Mutations in an antibody Fv designed against a Streptomyces MbtH-like domain-containing protein

Target sequence: MKCSARLTNSFAGEWELYVVTDGTSLDWPEHSFERTAPVPTLQERADALALLGYSVADEVAWEWQEIPSGVMDRVELLASVNVQPMGGAA

Starting Fv: VH: QVQLVQSGGGLVQPGGSLRVSCAASGFTFSGYSMDWVRQAPGKGFEWVGRSWNKRYNYTTEYAASVRGRFTISRHTSEDLLYLELNTVKTEDTAVYFCARDIHNDSDIRMVPLVLDIWGQGTMVTVSS VL: DIQMTQSPSSVSASVGDRVIITCRASQGIINDLAWYQQKPGRAPRLLIYDAKHLQSGVPSRFSGRGSGTEFTLTINSLQPEDFATYYCQQSFIPLLTFGGGTKVEIK

Predicted structure:
């Protein structure tokens, strides 16, 4: 019921989106955008979430943070947002 | 039968070089990211660097303390992971562990960054 | 970097005691925390990941709790083989950082 999605480029610079569920992190649904740039648009994030079976919760904006990085040639970011299962799945 | 067996190490003078090796067996080596972590005598752990898995073209990342001096590489046909320590300093004295990230790319899982299998450790002593 | 602070640095306890070890992160890491056990002269062993999920083969007397910035490892009914140093590690970002360790000594 209460889930969050994370969007980050901290995995070798590639943009990844995944949903934090009640299971272990080995079972979290995820989607790779297979690119280092540009950052996924709101529509791309929504489409990816829909493929995973989730939608962004109403009236909630993505929250961004810059994360500490071991690399010097890019800025690493993490964003999060509350999501919910589509169609009562879950 | 999943295991990591380390070799190499030993005594080296400041400014010198050496290589530590890590042999993987019992799992698909290319599918896992691999890390080096060190432990100075009587101290905790410091992450040294990573070779990402084949999905990310084995790209490497390093802690600031070793960047430019250490090199991580793989011999993929032999399932070997290497750590080359160059221009070593006395503060590099530590036991060096290779470790496997729990995440396997065959499951299309990129998270978490957790080390489930560790090598036995290799002592590197930097001293005059 | 995300700093990980463990307490206490050491604890002495008897067989059968309940031991609680605390780990605090310098920023929120949600549930992305692992616990390791290390015996002298040995490599670490993964005990728990995702704050509370026991790794295969780890006895059920070990449990993890917490979220956000504060986490605990509990050993219910300490056994002689649990003499070791325990470390937490944040798994929130790829730049891995570890706590300073907690040495558990058996009286």
């Amino acid at each position: 019921m209460k889930c969050s999605a994370r969007l980050t480029n901290s995995f070798a610079g590639e943009w990844e989106l995944y949903v934090v569920t009640d299971g272990t992190s080995l079972d979290w649904p995820e989607h790779s955008f297979e690119r280092t740039a540009p950052v996924p648009t709101l529509q791309e994030r929504a489409d990816a979430l829909a493929l995973l079976g989730y939608s962004v919760a109403d009236e909630v904006a993505w929250e961004w943070q810059e994360i500490p990085s071991g690399v010097m040639d890019r800025v690493e970011l993490l964003a999060s947002v509350n999501v919910q299962p589509m169609g009562g799945a879950a | 039968q999943v295991q990591l067996v380390q070799s190499g190490g030993g005594l080296v003078q400041p400014g010198g070089s050496l290589r530590v090796s890590c042999a993987a067996s019992g799992f698909t080596f290319s599918g896992y990211s691999m890390d080096w972590v060190r432990q100075a005598p009587g101290k905790g752990f410091e992450w040294v660097g990573r070779s990402w898995n084949k999905r990310y073209n084995y790209t490497t990342e390093y802690a600031a303390s070793v960047r430019g001096r250490f090199t991580i590489s793989r011999h993929t046909s032999e399932d070997l992971l290497y750590l080359e320590l160059n221009t070593v300093k006395t503060e590099d004295t530590a036991v060096y562990f290779c470790a496997r990230d729990i995440h396997n790319d065959s499951d299309i899982r990129m998270v978490p960054l957790v080390l489930d299998i560790w090598g036995q450790g290799t002592m590197v002593t930097v001293s005059s | 970097d995300i700093q990980m602070t463990q307490s206490p640095s050491s604890v002495s306890a008897s067989v059968g005691d309940r031991v609680i070890i605390t780990c605090r992160a310098s920023q929120g890491i949600i549930n992305d925390l692992a616990w390791y056990q290390q015996k002298p002269g040995r490599a670490p062993r993964l005990l728990i990941y995702d704050a509370k999920h026991l790794q295969s083969g780890v006895p059920s007397r070990f449990s993890g709790r917490g979220s956000g910035t504060e986490f605990t490892l509990t050993i219910n009914s300490l056994q002689p083989e649990d003499f070791a140093t325990y470390y937490c590690q944040q798994s929130f970002i790829p730049l891995l950082t570890f706590g300073g360790g907690t040495k558990v000594e058996i009286k």

The site included target residues R6, S10 to E16, T24 to L26, W28, S32 and Q65 to L78. Binder residues are marked HC (heavy chain) or LC (light chain) and numbered sequentially along each chain; unmarked residues belong to the target. All complex structures and binding effects were computed rather than measured. Each candidate was made from, and compared with, the best design so far, called the baseline.

The first candidate was HC R109Q + LC D50I + LC I93R. HC R109 had grazed S25, D27, W28 and E30, LC D50 had hydrogen-bonded to S25 and its backbone, and LC I93 had packed against I67 and P68. The combination was predicted to be severely damaging. No reliable pose emerged, though isoleucine's inability to keep the S25 hydrogen bonds was one plausible cause.

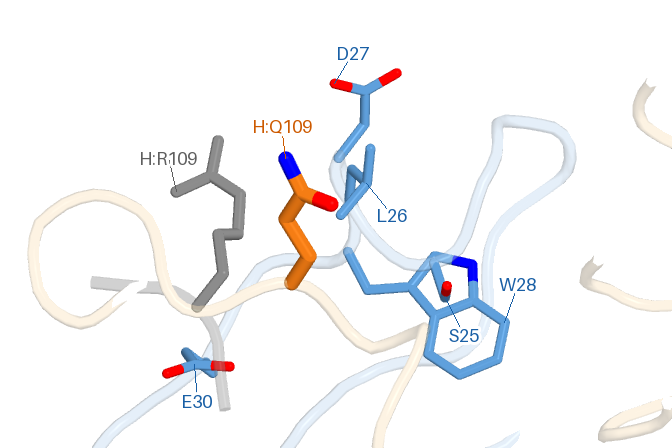
HC R109Q overlaid on the baseline pose near S25 to W28 and E30, with the old side chain gray, the new one orange and target residues blue. In every panel, a dashed line is a polar contact in that particular model; the text goes by what most predictions agree on, which may be fewer bonds.

In HC D116A + LC H53F, the aspartate had made no persistent target contact, while the histidine had rested on T24. These changes were predicted to be tolerated, with no clear gain, and the baseline stayed. LC F53 touched G23 and T24, suggesting that either ring suited this spot.

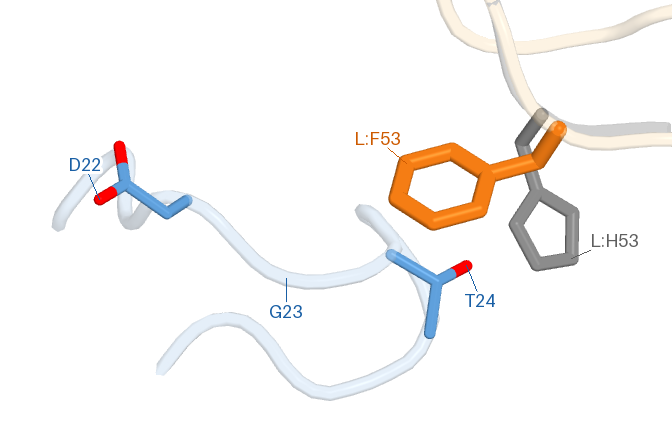
LC H53F beside D22, G23 and T24.

LC Y49R + LC D50G replaced a tyrosine lying against T24 and L26 along with the aspartate bonded to S25. The candidate ranked far worse. Its pose was uncertain, but losing both the ring and the carboxylate probably weakened the hold on this stretch.

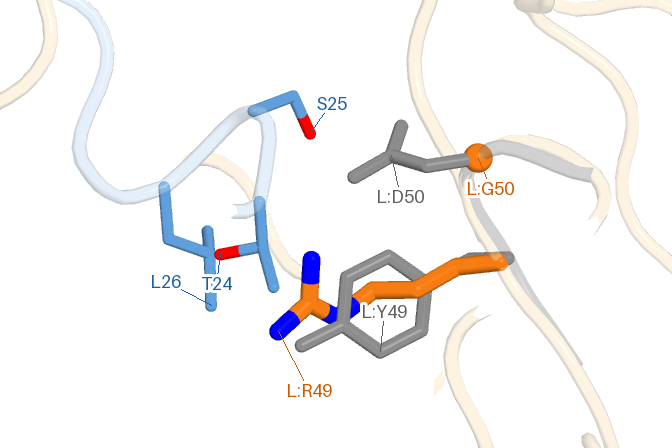
LC Y49R + LC D50G superimposed on the baseline pose at T24, S25 and L26.

HC Y56N + LC Y49S + LC D50T altered the same LC pair, as well as an HC tyrosine that had packed on F11, A12 and E14 and hydrogen-bonded to E16. This was expected to hurt binding. No dependable complex was obtained; the small polar replacements may have offered too little packing surface.

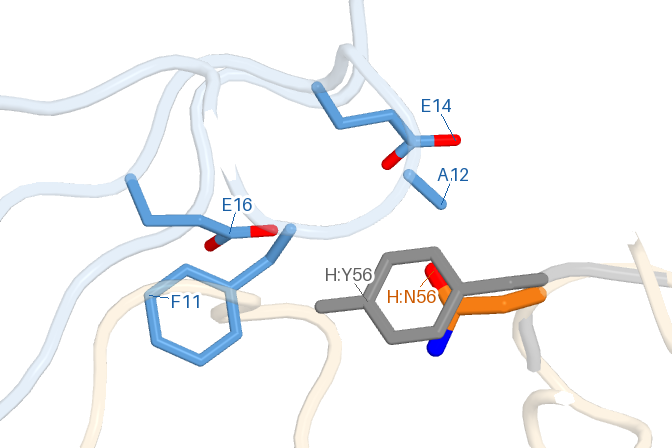
HC Y56N overlaid on the baseline pose near F11, A12, E14 and E16.

LC Y49W + LC D50P again changed the residues facing T24 to L26. The prediction was that this would be harmful. Placement on the target was unreliable. Although LC position 49 stayed aromatic, proline had no side-chain group to bond with S25 and may have strained the loop.

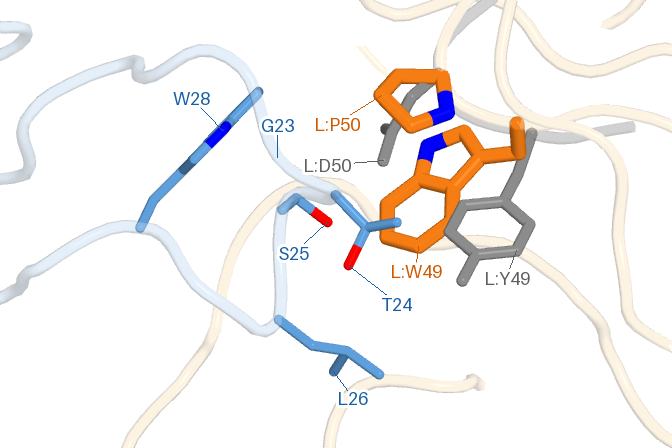
LC Y49W + LC D50P near G23 to L26 and W28.

HC Y56I + LC I30G exchanged the tyrosine bonded to E16 and an isoleucine that had leaned on R6. It ranked worse than the baseline. Without a trustworthy pose, the loss of the tyrosine hydroxyl and of the LC side chain remained only possible explanations.

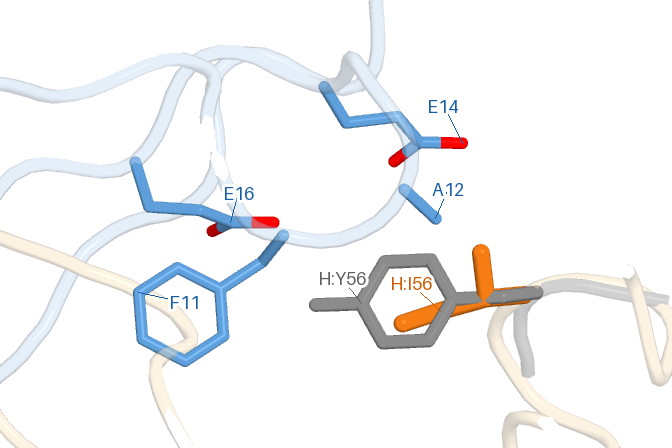
HC Y56I superimposed on the baseline pose beside F11, A12, E14 and E16.

Next came HC D107S + HC M110A + LC I93V. The aspartate had lacked a steady partner, the methionine had touched F11, and the isoleucine had contacted I67 and P68. The set was predicted to be advantageous and became the baseline. HC S107 brushed E30, HC A110 still met F11, LC V93 kept I67, and HC Y56 gained packing on E16. Removing a negative charge near E30 may have helped, as may the reduced bulk, but no mutation could be credited alone.

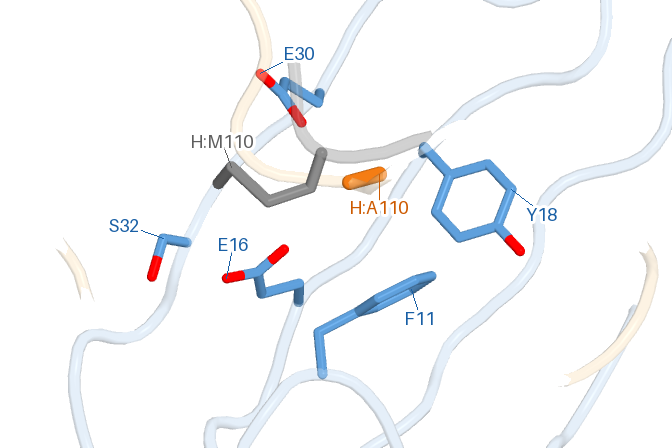
HC M110A with F11, E16, Y18, E30 and S32.

HC Y56R + HC I108H + HC V111Y followed. In the new baseline, HC Y56 lay against A12, E14 and E16 and hydrogen-bonded to E16, HC I108 packed on E30, and HC V111 on F11. The changes were predicted to be damaging. Yet HC R56 formed salt bridges with E14 and E16 and bonded to the F11 backbone, HC H108 left E30 for the L26 backbone, and HC Y111 reached F11, Y18 and W28. These favorable-looking contacts did not explain the decline.

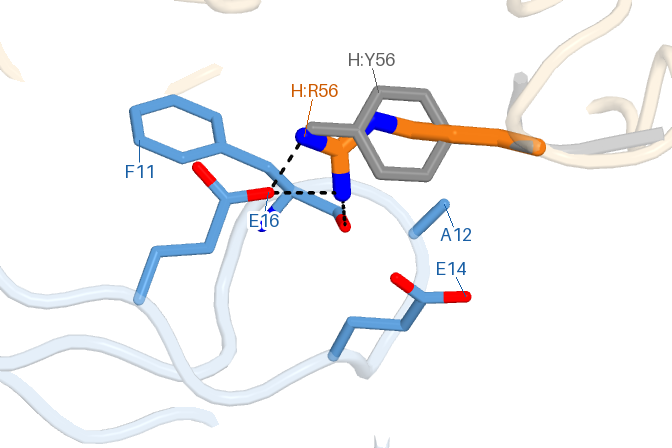
HC Y56R facing F11, A12, E14 and E16.

HC Y56L + LC P94H paired a change to that tyrosine with one to a proline resting on S10 and F11. The pair was expected to hurt considerably. HC L56 retained only A12, and neighboring HC R55 lost its bonds to E14 and S32. A new hydrogen bond from LC H94 to E76 apparently could not offset the weakened hold around E14 and E16.

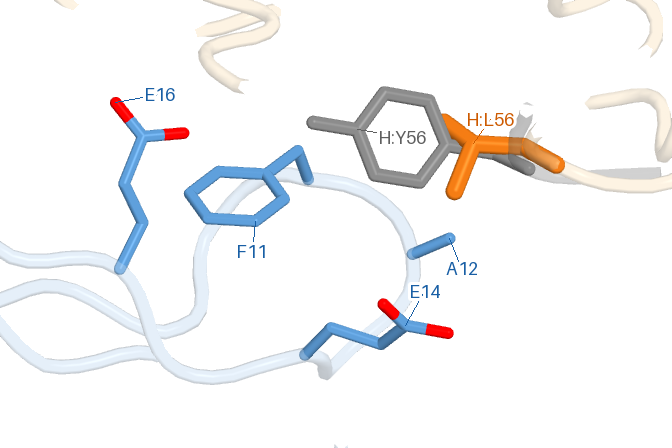
HC Y56L near F11, A12, E14 and E16.

HC I108N + LC F92D replaced an isoleucine contacting E30 and a phenylalanine packed against R6 and L78. The ranking fell sharply. The complex could not be modelled with confidence, though aspartate would be a poor partner for the hydrophobic L78.

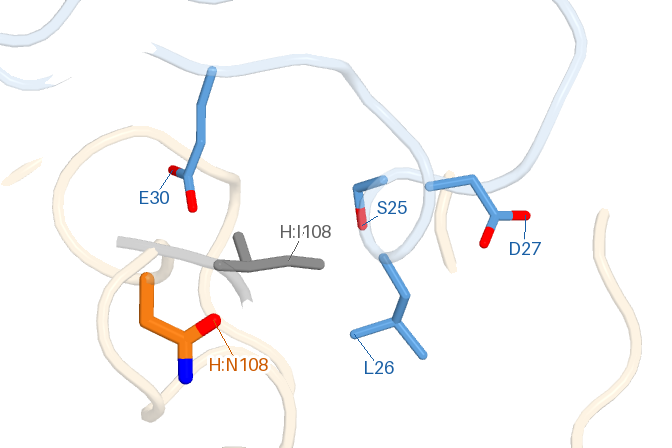
HC I108N overlaid on the baseline pose near S25, L26, D27 and E30.

In HC W52V + HC R55Q + LC F92I, the tryptophan had covered F11 and A12, the arginine had bonded to E14 and S32, and the phenylalanine had met R6 and L78. This was predicted to be very harmful. Neither new HC residue held a steady contact, HC Y56 lost A12, E14 and its E16 hydrogen bond, and LC I92 kept only L78. Although HC R109 picked up F11 and E16, the disengagement of CDR-H2 probably outweighed that.

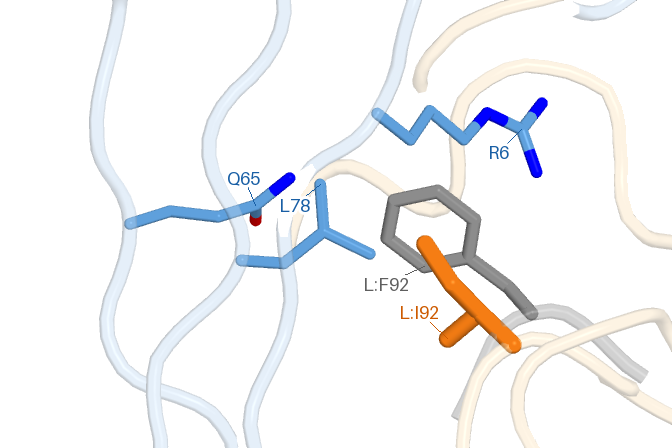
LC F92I among R6, Q65 and L78.

LC Q27L + LC F92V changed a glutamine hydrogen-bonded to Q65, again with the ring on R6 and L78. It ranked much worse. LC L27 touched P68 instead, LC V92 had no lasting partner, and HC packing on F11, E16 and V71 was reduced. Valine seemed too short to reach L78, and leucine could not supply the hydrogen bond.

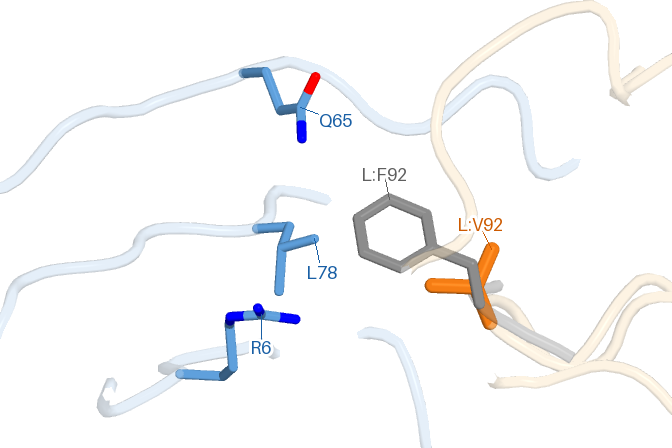
LC F92V with R6, Q65 and L78.

LC I30L + LC D32L replaced an isoleucine that now only skimmed R6 and an aspartate salt-bridged to it. The pair was expected to help and was carried forward as the baseline. LC L30 packed on R6 and W28, and LC L32 on W28, while HC Y56 lost its packing on E16. Nonpolar contact with the tryptophan ring was apparently worth more than the salt bridge, though the leucines' separate contributions were unresolved.

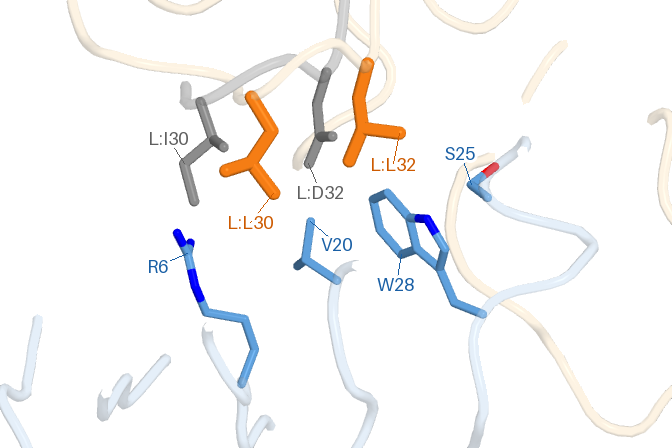
LC I30L + LC D32L beside R6, V20, S25 and W28.

HC R55H + LC N31H + LC L95D altered an arginine bonded to E14, E16 and S32, an asparagine at the edge of W28, and a leucine against P68 and S69. A large loss of binding was predicted. LC H31 packed on W28, but HC H55 bonded only to E14, LC D95 barely reached P68 and S69, and HC E61 and HC Y62 lost G70. Losing the salt bridges and loosening the P68 to G70 loop were the likely costs.

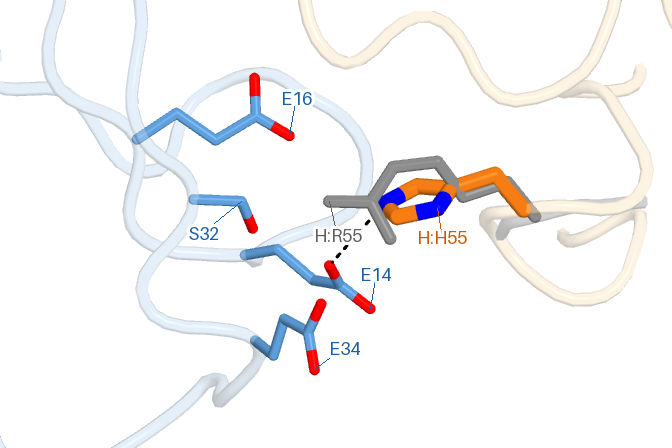
HC R55H near E14, E16, S32 and E34.

LC D50W + LC F92Y changed the aspartate bonded to S25 and the phenylalanine on L78. The candidate ranked far below the baseline. No credible pose resulted. As with the other replacements of LC D50, lost bonding to S25 was a possible cause, and the added tyrosine hydroxyl may have fitted poorly.

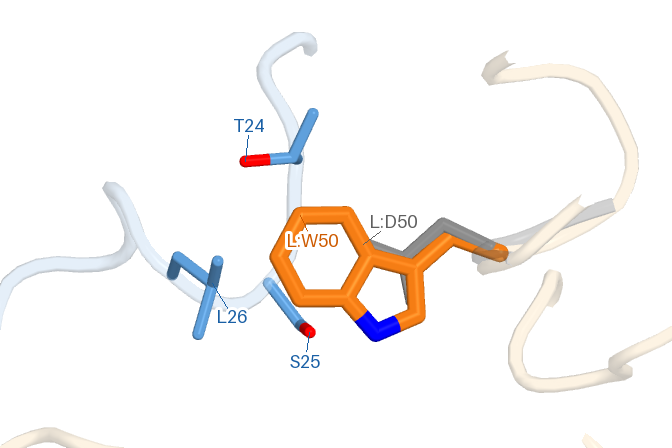
LC D50W superimposed on the baseline pose at T24, S25 and L26.

LC L32S + LC F92I exchanged the residues packed on W28 and L78, respectively. It was predicted to be strongly damaging. LC S32 and LC N31 hydrogen-bonded to R6 and LC I92 still touched L78, but LC position 32 lost W28 and the HC framework lost contacts with S69 and G70. This again suggested that bonding to R6 was a poor substitute for covering W28, although the missing phenylalanine may also have mattered.

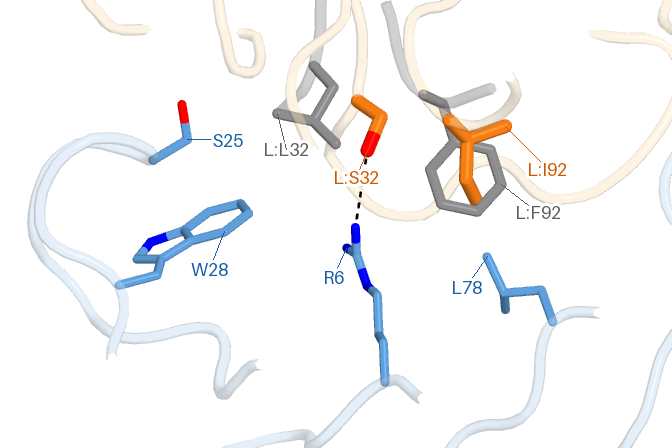
LC L32S + LC F92I with R6, S25, W28 and L78.

The best design carried HC D107S + HC M110A + LC I30L + LC D32L + LC I93V. It ranked far better than the start, with moderate confidence in its predicted interface.

Final Fv: VH: QVQLVQSGGGLVQPGGSLRVSCAASGFTFSGYSMDWVRQAPGKGFEWVGRSWNKRYNYTTEYAASVRGRFTISRHTSEDLLYLELNTVKTEDTAVYFCARDIHNDSSIRAVPLVLDIWGQGTMVTVSS VL: DIQMTQSPSSVSASVGDRVIITCRASQGILNLLAWYQQKPGRAPRLLIYDAKHLQSGVPSRFSGRGSGTEFTLTINSLQPEDFATYYCQQSFVPLLTFGGGTKVEIK

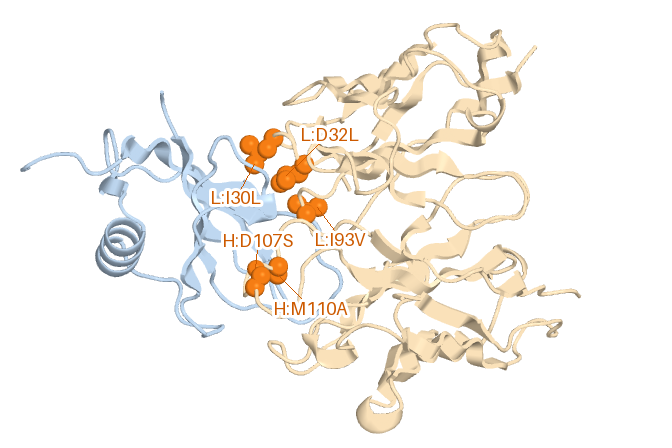
The whole final complex, with the target pale blue, the binder pale orange and the side chains that differ from the start as orange spheres.

The predictions favored aromatic HC W52 and HC Y56 over F11 and A12, with the tyrosine hydroxyl and positively charged HC R55 engaging the acidic E14 and E16 patch. On the light chain, they favored a carboxylate at 50 for S25, leucines at 30 and 32 for W28, phenylalanine at 92 for L78, and nonpolar residues at 93 to 95 against I67, S10 and P68. Small side chains sufficed at HC 107 and 110, and either histidine or phenylalanine at LC 53. Because mutations always came in groups, these preferences remain inferences. The changes to avoid, by these predictions, are replacing LC D50, LC F92, HC R55 or HC Y56, each of which appeared only in poorer candidates, and giving up W28 packing for polar contacts with R6.